Nanobody substitutions against a CarD family transcriptional regulator

The target is a CarD family transcriptional regulator from Eubacteriales: MFEKKEIIYSETLGVCQVAELTRLGAKNGEQVLYYGLKSIADKKKVSYIPVDHHQVLLRPLITYEQAKELAENPPENMTDLQREEVEYVLARGQKA

The starting nanobody, numbered sequentially rather than by an antibody scheme, is: QVQLVESGGGLVQAGGSLRLSCAVSGRLSSNYAVGWFRQAPGKEREFVATIMWSDGVSLYADSVKGRFTISRDTAKNMVFLQMNSLKIEDTALYYCAVDSRGILSPDGSEEGYDYWGQGTQVTVSS

This is the structural model for those sequences.
Amino acid sequence: MFEKKEIIYSETLGVCQVAELTRLGAKNGEQVLYYGLKSIADKKKVSYIPVDHHQVLLRPLITYEQAKELAENPPENMTDLQREEVEYVLARGQKA
Amino acid sequence: QVQLVESGGGLVQAGGSLRLSCAVSGRLSSNYAVGWFRQAPGKEREFVATIMWSDGVSLYADSVKGRFTISRDTAKNMVFLQMNSLKIEDTALYYCAVDSRGILSPDGSEEGYDYWGQGTQVTVSS
């Protein structure tokens, strides 16, 4: 489970921040815990997805060493979001 | 693969109410979002409301908050849009759509909605 302010990778947003962990109310219903994810590249892009049973792949960022390897030997089918991740991680220097 | 059929549109006087229905069929994973969008003549299509199928959590466009309610009936695989206090500016073709990845987008983007219905016309008269 990711924490508030953590920088992660989403298959739909690319590099994003867990801007909030919030409980949203269903109509006449229980409170459900959601990630509010904000894209780093486009701060206006926000996604709410449930913390449990979400279908969107979420993961930690690749390491700096992994980003270097991908930049030197990019797979042919690397997505735009994955290229943005590599660039983000490299721009931060020796820490991911 | 996924089919959406809207119904319930029609002519209604300003201040009146109308309920739209969206029948969802086909192969979907266990969790998806269903949205309503509308398009008035000469305008771009705009977001109205969305609901997460699994838990019923909903988001609304500011222009319809307090007047429209989105809901779902899990037994019948249906989503509804209850429209109250209708205004002339609510006149539009209303579309039901599915985001098969199960994302709620507060900015109302059509991005991610990969299945769309044909639309049902709502006309509000003075």

All structures and outcomes here are computed predictions, not measurements.

1. The first trial is p.Gly56Tyr in CDR2, and predicted binding is greatly diminished. Gly56 only grazes target Ala26 and Lys27, and with tyrosine there the nanobody has no reliable placement. The ring may not fit, or the loop may need the backbone freedom of glycine. The starting design remains the baseline.

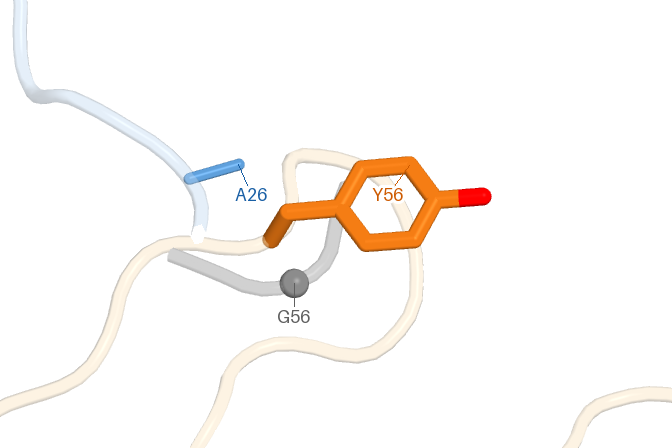
The p.Gly56Tyr variant overlaid on the earlier pose near target Ala26, with the old residue gray, the new one orange and the target blue. Here and below, any dashes link polar atoms that lie close in one sampled model; only those that persist from model to model count as bonds in the text.

2. Together, p.Ser29Ala in CDR1 and p.Asp99Asn, p.Arg101Lys and p.Pro106Leu in CDR3 boost predicted affinity, and all four enter the baseline. Where Arg101 rests against target Thr12, Lys101 forms a salt bridge with target Glu11. Ala29 gives up the serine's hydrogen bond to target Gln55, Leu106 loses the proline's packing against target Val46 and Tyr48, and position 99 has no lasting contact either way. The new charge pair is a plausible benefit, but this trial cannot separate the four substitutions.

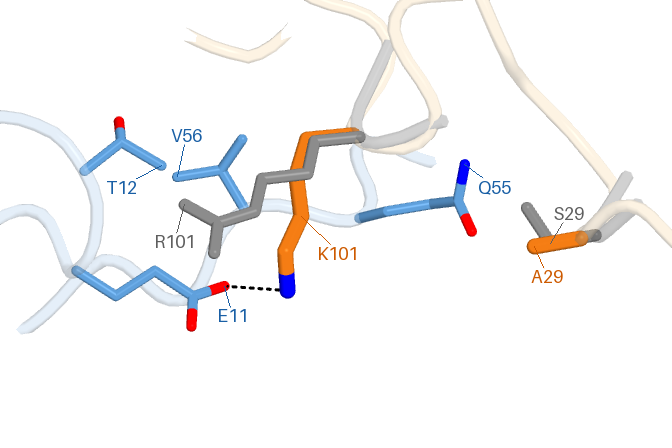
The p.Arg101Lys and p.Ser29Ala substitutions with target Glu11, Thr12, Gln55 and Val56.

3. The CDR1 mutant p.Tyr32Asn is predicted to be affinity-reducing and is dropped. Tyr32 brushes target Gln55, whereas Asn32 makes no consistent contact. Elsewhere, binder Asn31 and Ser100 lose backbone hydrogen bonds to Gln55, and binder Glu111 loses its salt bridge to target Lys45. New contacts, including a different Asn31 bond to Gln55, apparently do not compensate. The ring may help position the neighboring loops.

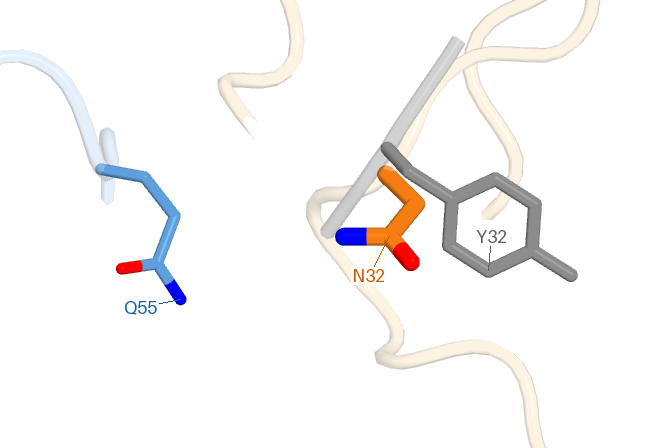
The p.Tyr32Asn substitution beside target Gln55.

4. The p.Ser109Gly variant is expected to keep roughly the affinity of the baseline, which stays unchanged. Neither residue at this CDR3 position holds a contact with the target. Binder Leu104 gains packing against target Tyr48 and binder Leu106 pairs backbones with target Val46, while binder Ser100 loses its backbone bond to target Gln55. These shifts may simply cancel.

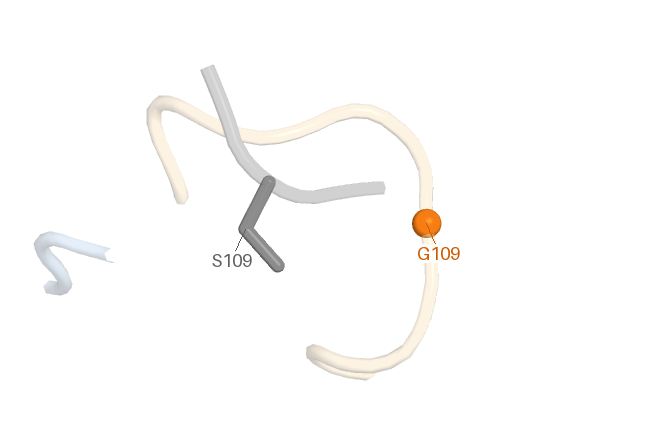
The p.Ser109Gly site, with the earlier binder overlaid on the new pose and no target residue close enough to draw.

5. For p.Met52Ile in CDR2, the prediction is a severe impairment, so methionine stays. Met52 lies against target Tyr34 and Pro50, while the isoleucine variant cannot be placed with confidence. Both residues are hydrophobic, which points to shape: a flexible, unbranched chain probably reaches between these rings in a way that a shorter, beta-branched one cannot.

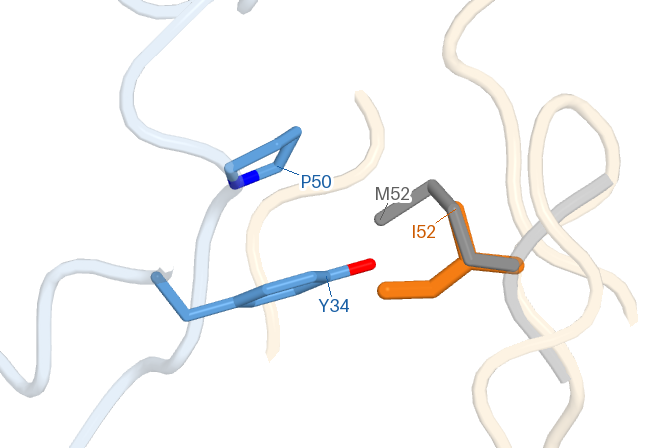
The p.Met52Ile variant overlaid on the earlier pose, with target Tyr34 and Pro50.

6. With the CDR3 reversion p.Lys101Arg, modelled binding is diminished, and lysine is retained. Both side chains form the salt bridge with target Glu11, so the contacts do not explain the difference. The trial does isolate one substitution from trial 2, and suggests that Lys101 contributes to that gain.

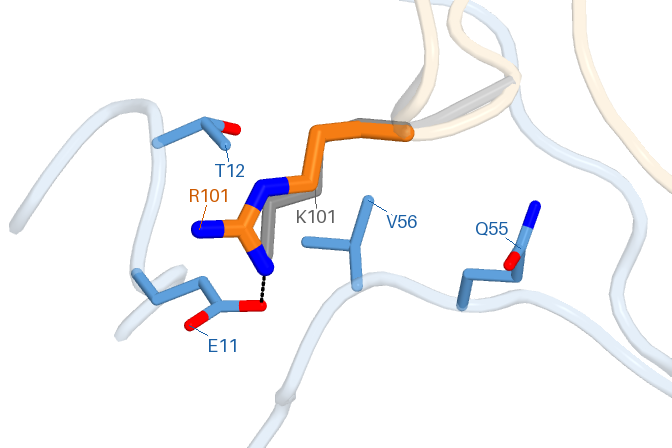
The p.Lys101Arg substitution with target Glu11, Thr12, Gln55 and Val56.

7. The p.Asp55Tyr substitution in CDR2 badly compromises predicted affinity and is not kept. Asp55 sits against target Val32 and Tyr34 and hydrogen bonds to the latter. The variant has no dependable bound arrangement, plausibly because a bulky ring both crowds this patch and removes a compact hydrogen bond acceptor.

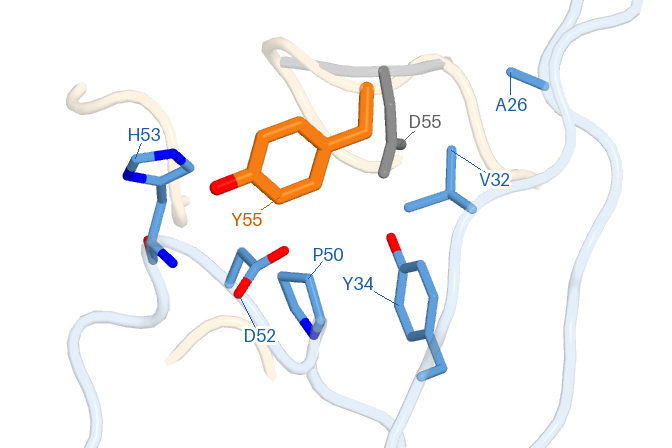
The p.Asp55Tyr variant overlaid on the earlier pose, near target Ala26, Val32, Tyr34 and Pro50.

8. The CDR2 mutant p.Val57Gln is classed as affinity-reducing in the prediction, so valine stays. Val57 nestles against target Leu24, Ala26, Val32 and Tyr34. Glutamine adds hydrogen bonds to the Leu24 and Ala26 backbone but loses Val32. Binder Ile103 also lets go of target Ile49, and binder Glu111 of target Lys45. On this largely nonpolar patch, added hydrogen bonds seem a poor trade for a snug hydrophobic fit.

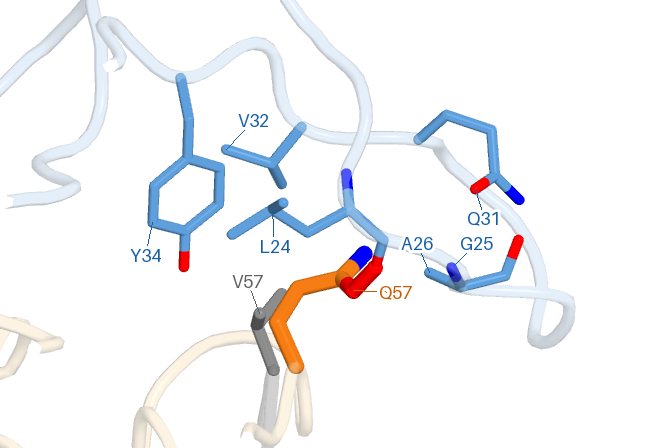
The p.Val57Gln substitution with target Leu24, Ala26, Val32 and Tyr34.

9. The variant combining p.Ala29Ser, p.Ser58Thr, p.Asn99Asp and p.Lys101Arg, spread over all three CDRs, is expected to lose a great deal of affinity and is discarded. In the baseline, Lys101 pairs with target Glu11, Ala29 skims target Gln55, and Ser58 and Asn99 make no persistent contact. No convincing complex emerges for the variant. Arg101 is unfavorable alone, but less so than this, so the other substitutions probably share responsibility.

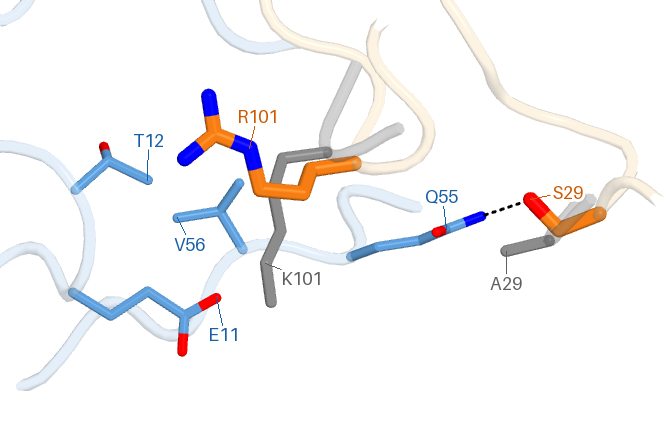
The p.Lys101Arg and p.Ala29Ser substitutions with target Glu11, Thr12, Gln55 and Val56.

10. For p.Leu104Ile in CDR3, the computed verdict is a probable impairment, and leucine remains. Both residues press against target Tyr34 and share a backbone hydrogen bond with target Tyr48. Isoleucine even adds packing against Tyr48, so lost contacts are not the explanation. Branching next to the backbone may fit less comfortably where the loop meets the target strand.

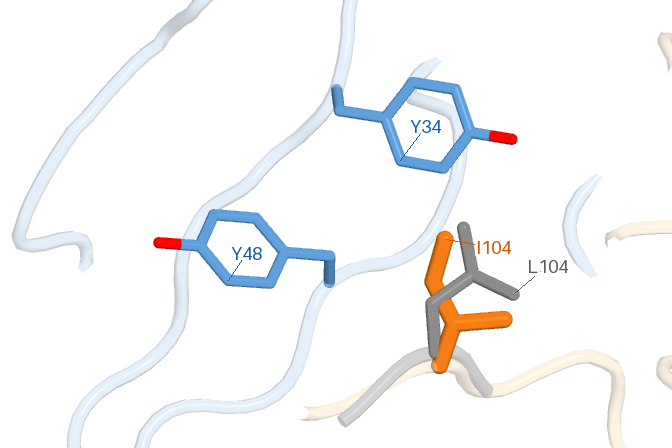
The p.Leu104Ile substitution with target Tyr34 and Tyr48.

11. With p.Ser58Arg in CDR2, predicted binding is diminished, and the baseline stands. Neither side chain engages the target consistently, leaving the result unexplained by contacts. A positive charge near target Lys27 could be unwelcome, though that is only a guess.

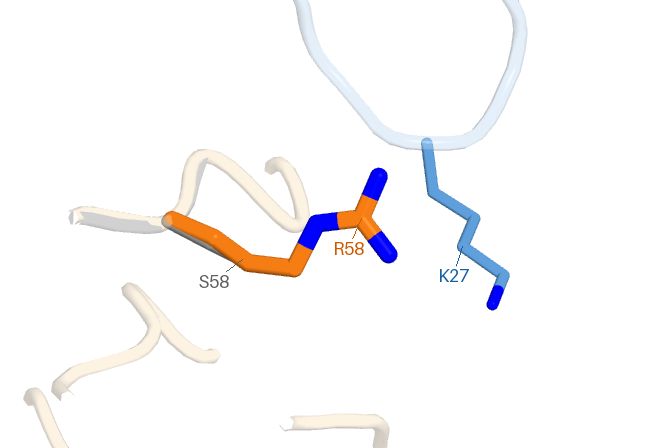
The p.Ser58Arg substitution near target Lys27.

12. The p.Ile103Glu substitution in CDR3 boosts predicted affinity and joins the baseline. Ile103 fits against target Thr12, Ser47, Ile49 and Val56. Glutamate preserves all of that packing and adds hydrogen bonds to Thr12 and Ser47. The site mixes hydroxyl groups with aliphatic side chains, so it likely suits a residue with a nonpolar stem and a polar tip.

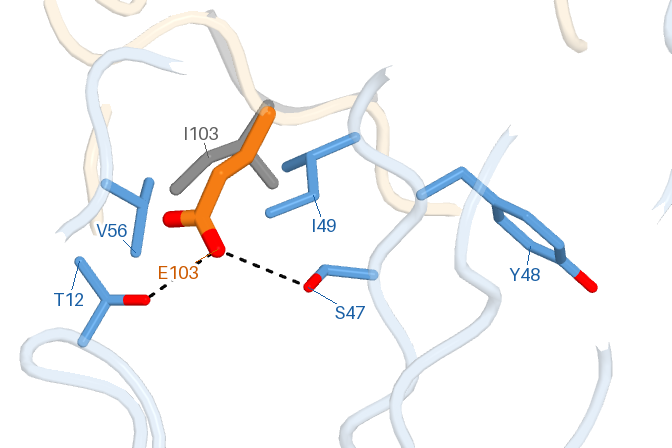
The p.Ile103Glu substitution with target Thr12, Ser47, Tyr48, Ile49 and Val56.

13. The mutant p.Glu103Asp is computed to be affinity-reducing, so glutamate is kept. Aspartate still hydrogen bonds to target Thr12 and Ser47, but of the earlier packing only that with target Ile49 survives. Gains nearby, between binder Leu104 and target Tyr48 and between binder Leu106 and target Val46, do not rescue it. With the charge unchanged, glutamate's extra methylene appears to matter for filling the site.

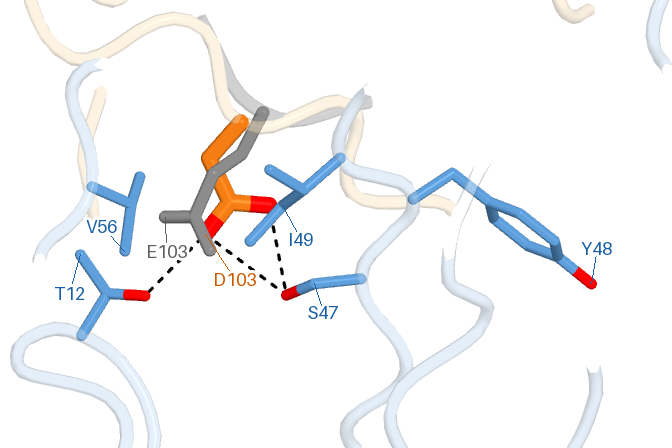
The p.Glu103Asp substitution with target Thr12, Ser47, Tyr48, Ile49 and Val56.

14. The variant carrying p.Asp55Ser and p.Val57His in CDR2 with p.Glu103Tyr and p.Leu104Lys in CDR3 is predicted to lose affinity sharply and is set aside. It has no trustworthy position on the target. In the baseline, Asp55, Val57 and Leu104 all touch target Tyr34, while Glu103 bonds to target Thr12 and Ser47. Disturbing both patches, including putting a charge in place of leucine, is probably too much, though no single substitution can be blamed.

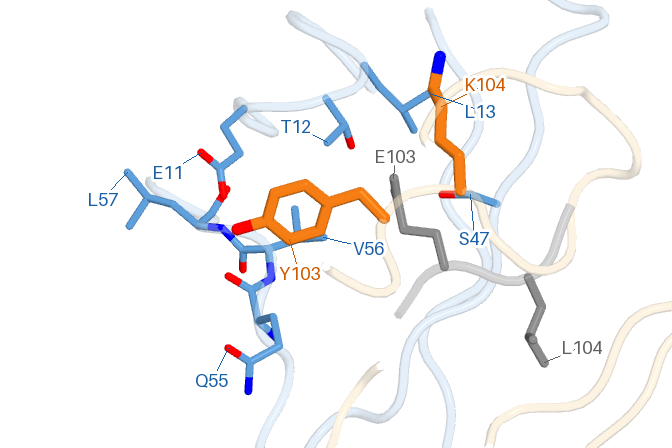
The p.Glu103Tyr and p.Leu104Lys substitutions overlaid on the earlier pose, near target Glu11, Thr12, Ser47 and Val56.

15. For p.Met52Ile in CDR2 with p.Glu103Ile, p.Leu104Phe and p.Ser105Ala in CDR3, a large impairment is predicted, and none is carried forward. The baseline has Met52 against target Pro50, Glu103 bonded to target Thr12 and Ser47, Leu104 against target Tyr34, and Ser105 just reaching target Val46. The variant's placement is too uncertain to compare contacts. Isoleucine fares worse at both 52 and 103 in earlier single comparisons, which could suffice, and the effects of Phe104 and Ala105 remain unknown.

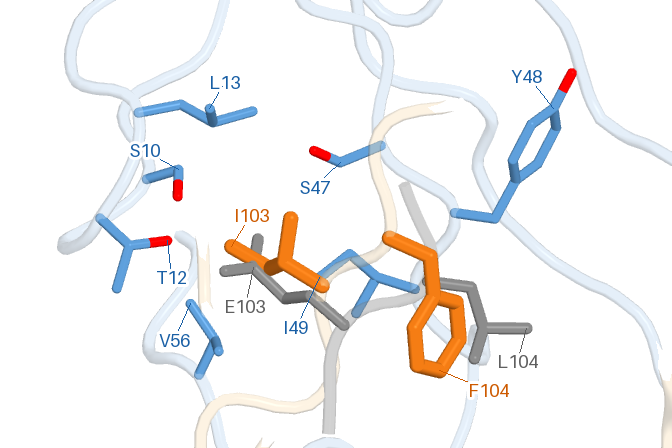
The p.Glu103Ile and p.Leu104Phe substitutions with target Thr12, Ser47, Tyr48, Ile49 and Val56.

16. With p.Ser100Leu in CDR3, predicted binding is greatly enhanced, and the variant becomes the baseline. Serine and leucine both merely graze target Gln55, so direct contact does not account for the gain. Elsewhere, binder Met52 regains target Tyr34, and binder Asn31 loses a hydrogen bond to the backbone of target His53. Binder Asp55 exchanges its packing against target Val32 and hydrogen bond to Tyr34 for packing against target Ala26 and a backbone pairing with target Lys27. Leucine may act within the nanobody, settling the loops into a better fit.

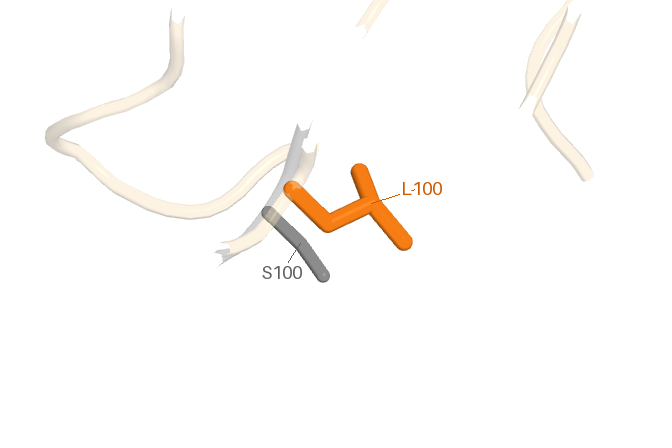
The p.Ser100Leu site, with no target residue close enough to draw.

The best design is the one from trial 16, which is predicted to bind far better than the start and has a confidently modelled interface. It carries p.Ser29Ala, p.Asp99Asn, p.Ser100Leu, p.Arg101Lys, p.Ile103Glu and p.Pro106Leu: QVQLVESGGGLVQAGGSLRLSCAVSGRLASNYAVGWFRQAPGKEREFVATIMWSDGVSLYADSVKGRFTISRDTAKNMVFLQMNSLKIEDTALYYCAVNLKGELSLDGSEEGYDYWGQGTQVTVSS

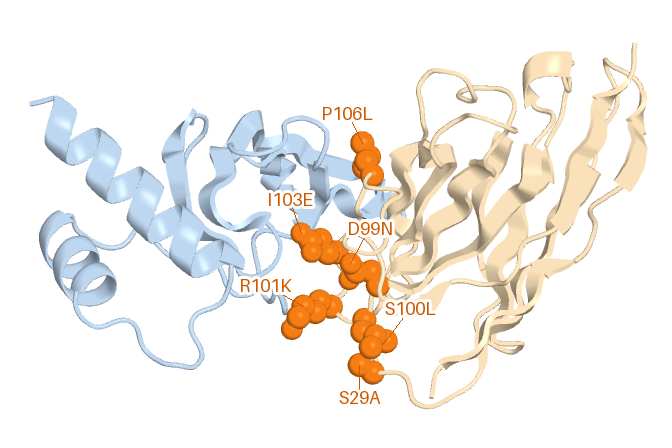
The whole final complex, with the target pale blue, the binder pale orange and side chains that differ from the start as orange spheres.

The predictions favor a binder that holds this target mainly through CDR2 and CDR3. The target's nonpolar surface around Leu24, Ala26, Tyr34 and Tyr48 is covered by binder Met52, Val57, Leu59 and Leu104, while binder Leu104 and Leu106 pair backbones with target Tyr48 and Val46. Shape matters here, with methionine preferred to isoleucine at 52 and leucine to isoleucine at 104.

On the polar side, the predictions favor glutamate at binder position 103, long enough to pack against target Ile49 and Val56 while bonding to Thr12 and Ser47. Lysine is preferred to arginine at 101, opposite target Glu11. Binder Glu111 pairs with target Lys45, and binder Asn31 bonds to target Gln55. Binder Tyr32 and Leu100 are favored despite scant contact, possibly as loop supports. The binder changes to avoid are tyrosine at 55 or 56, glutamine at 57, arginine at 58 and a shortened acid at 103.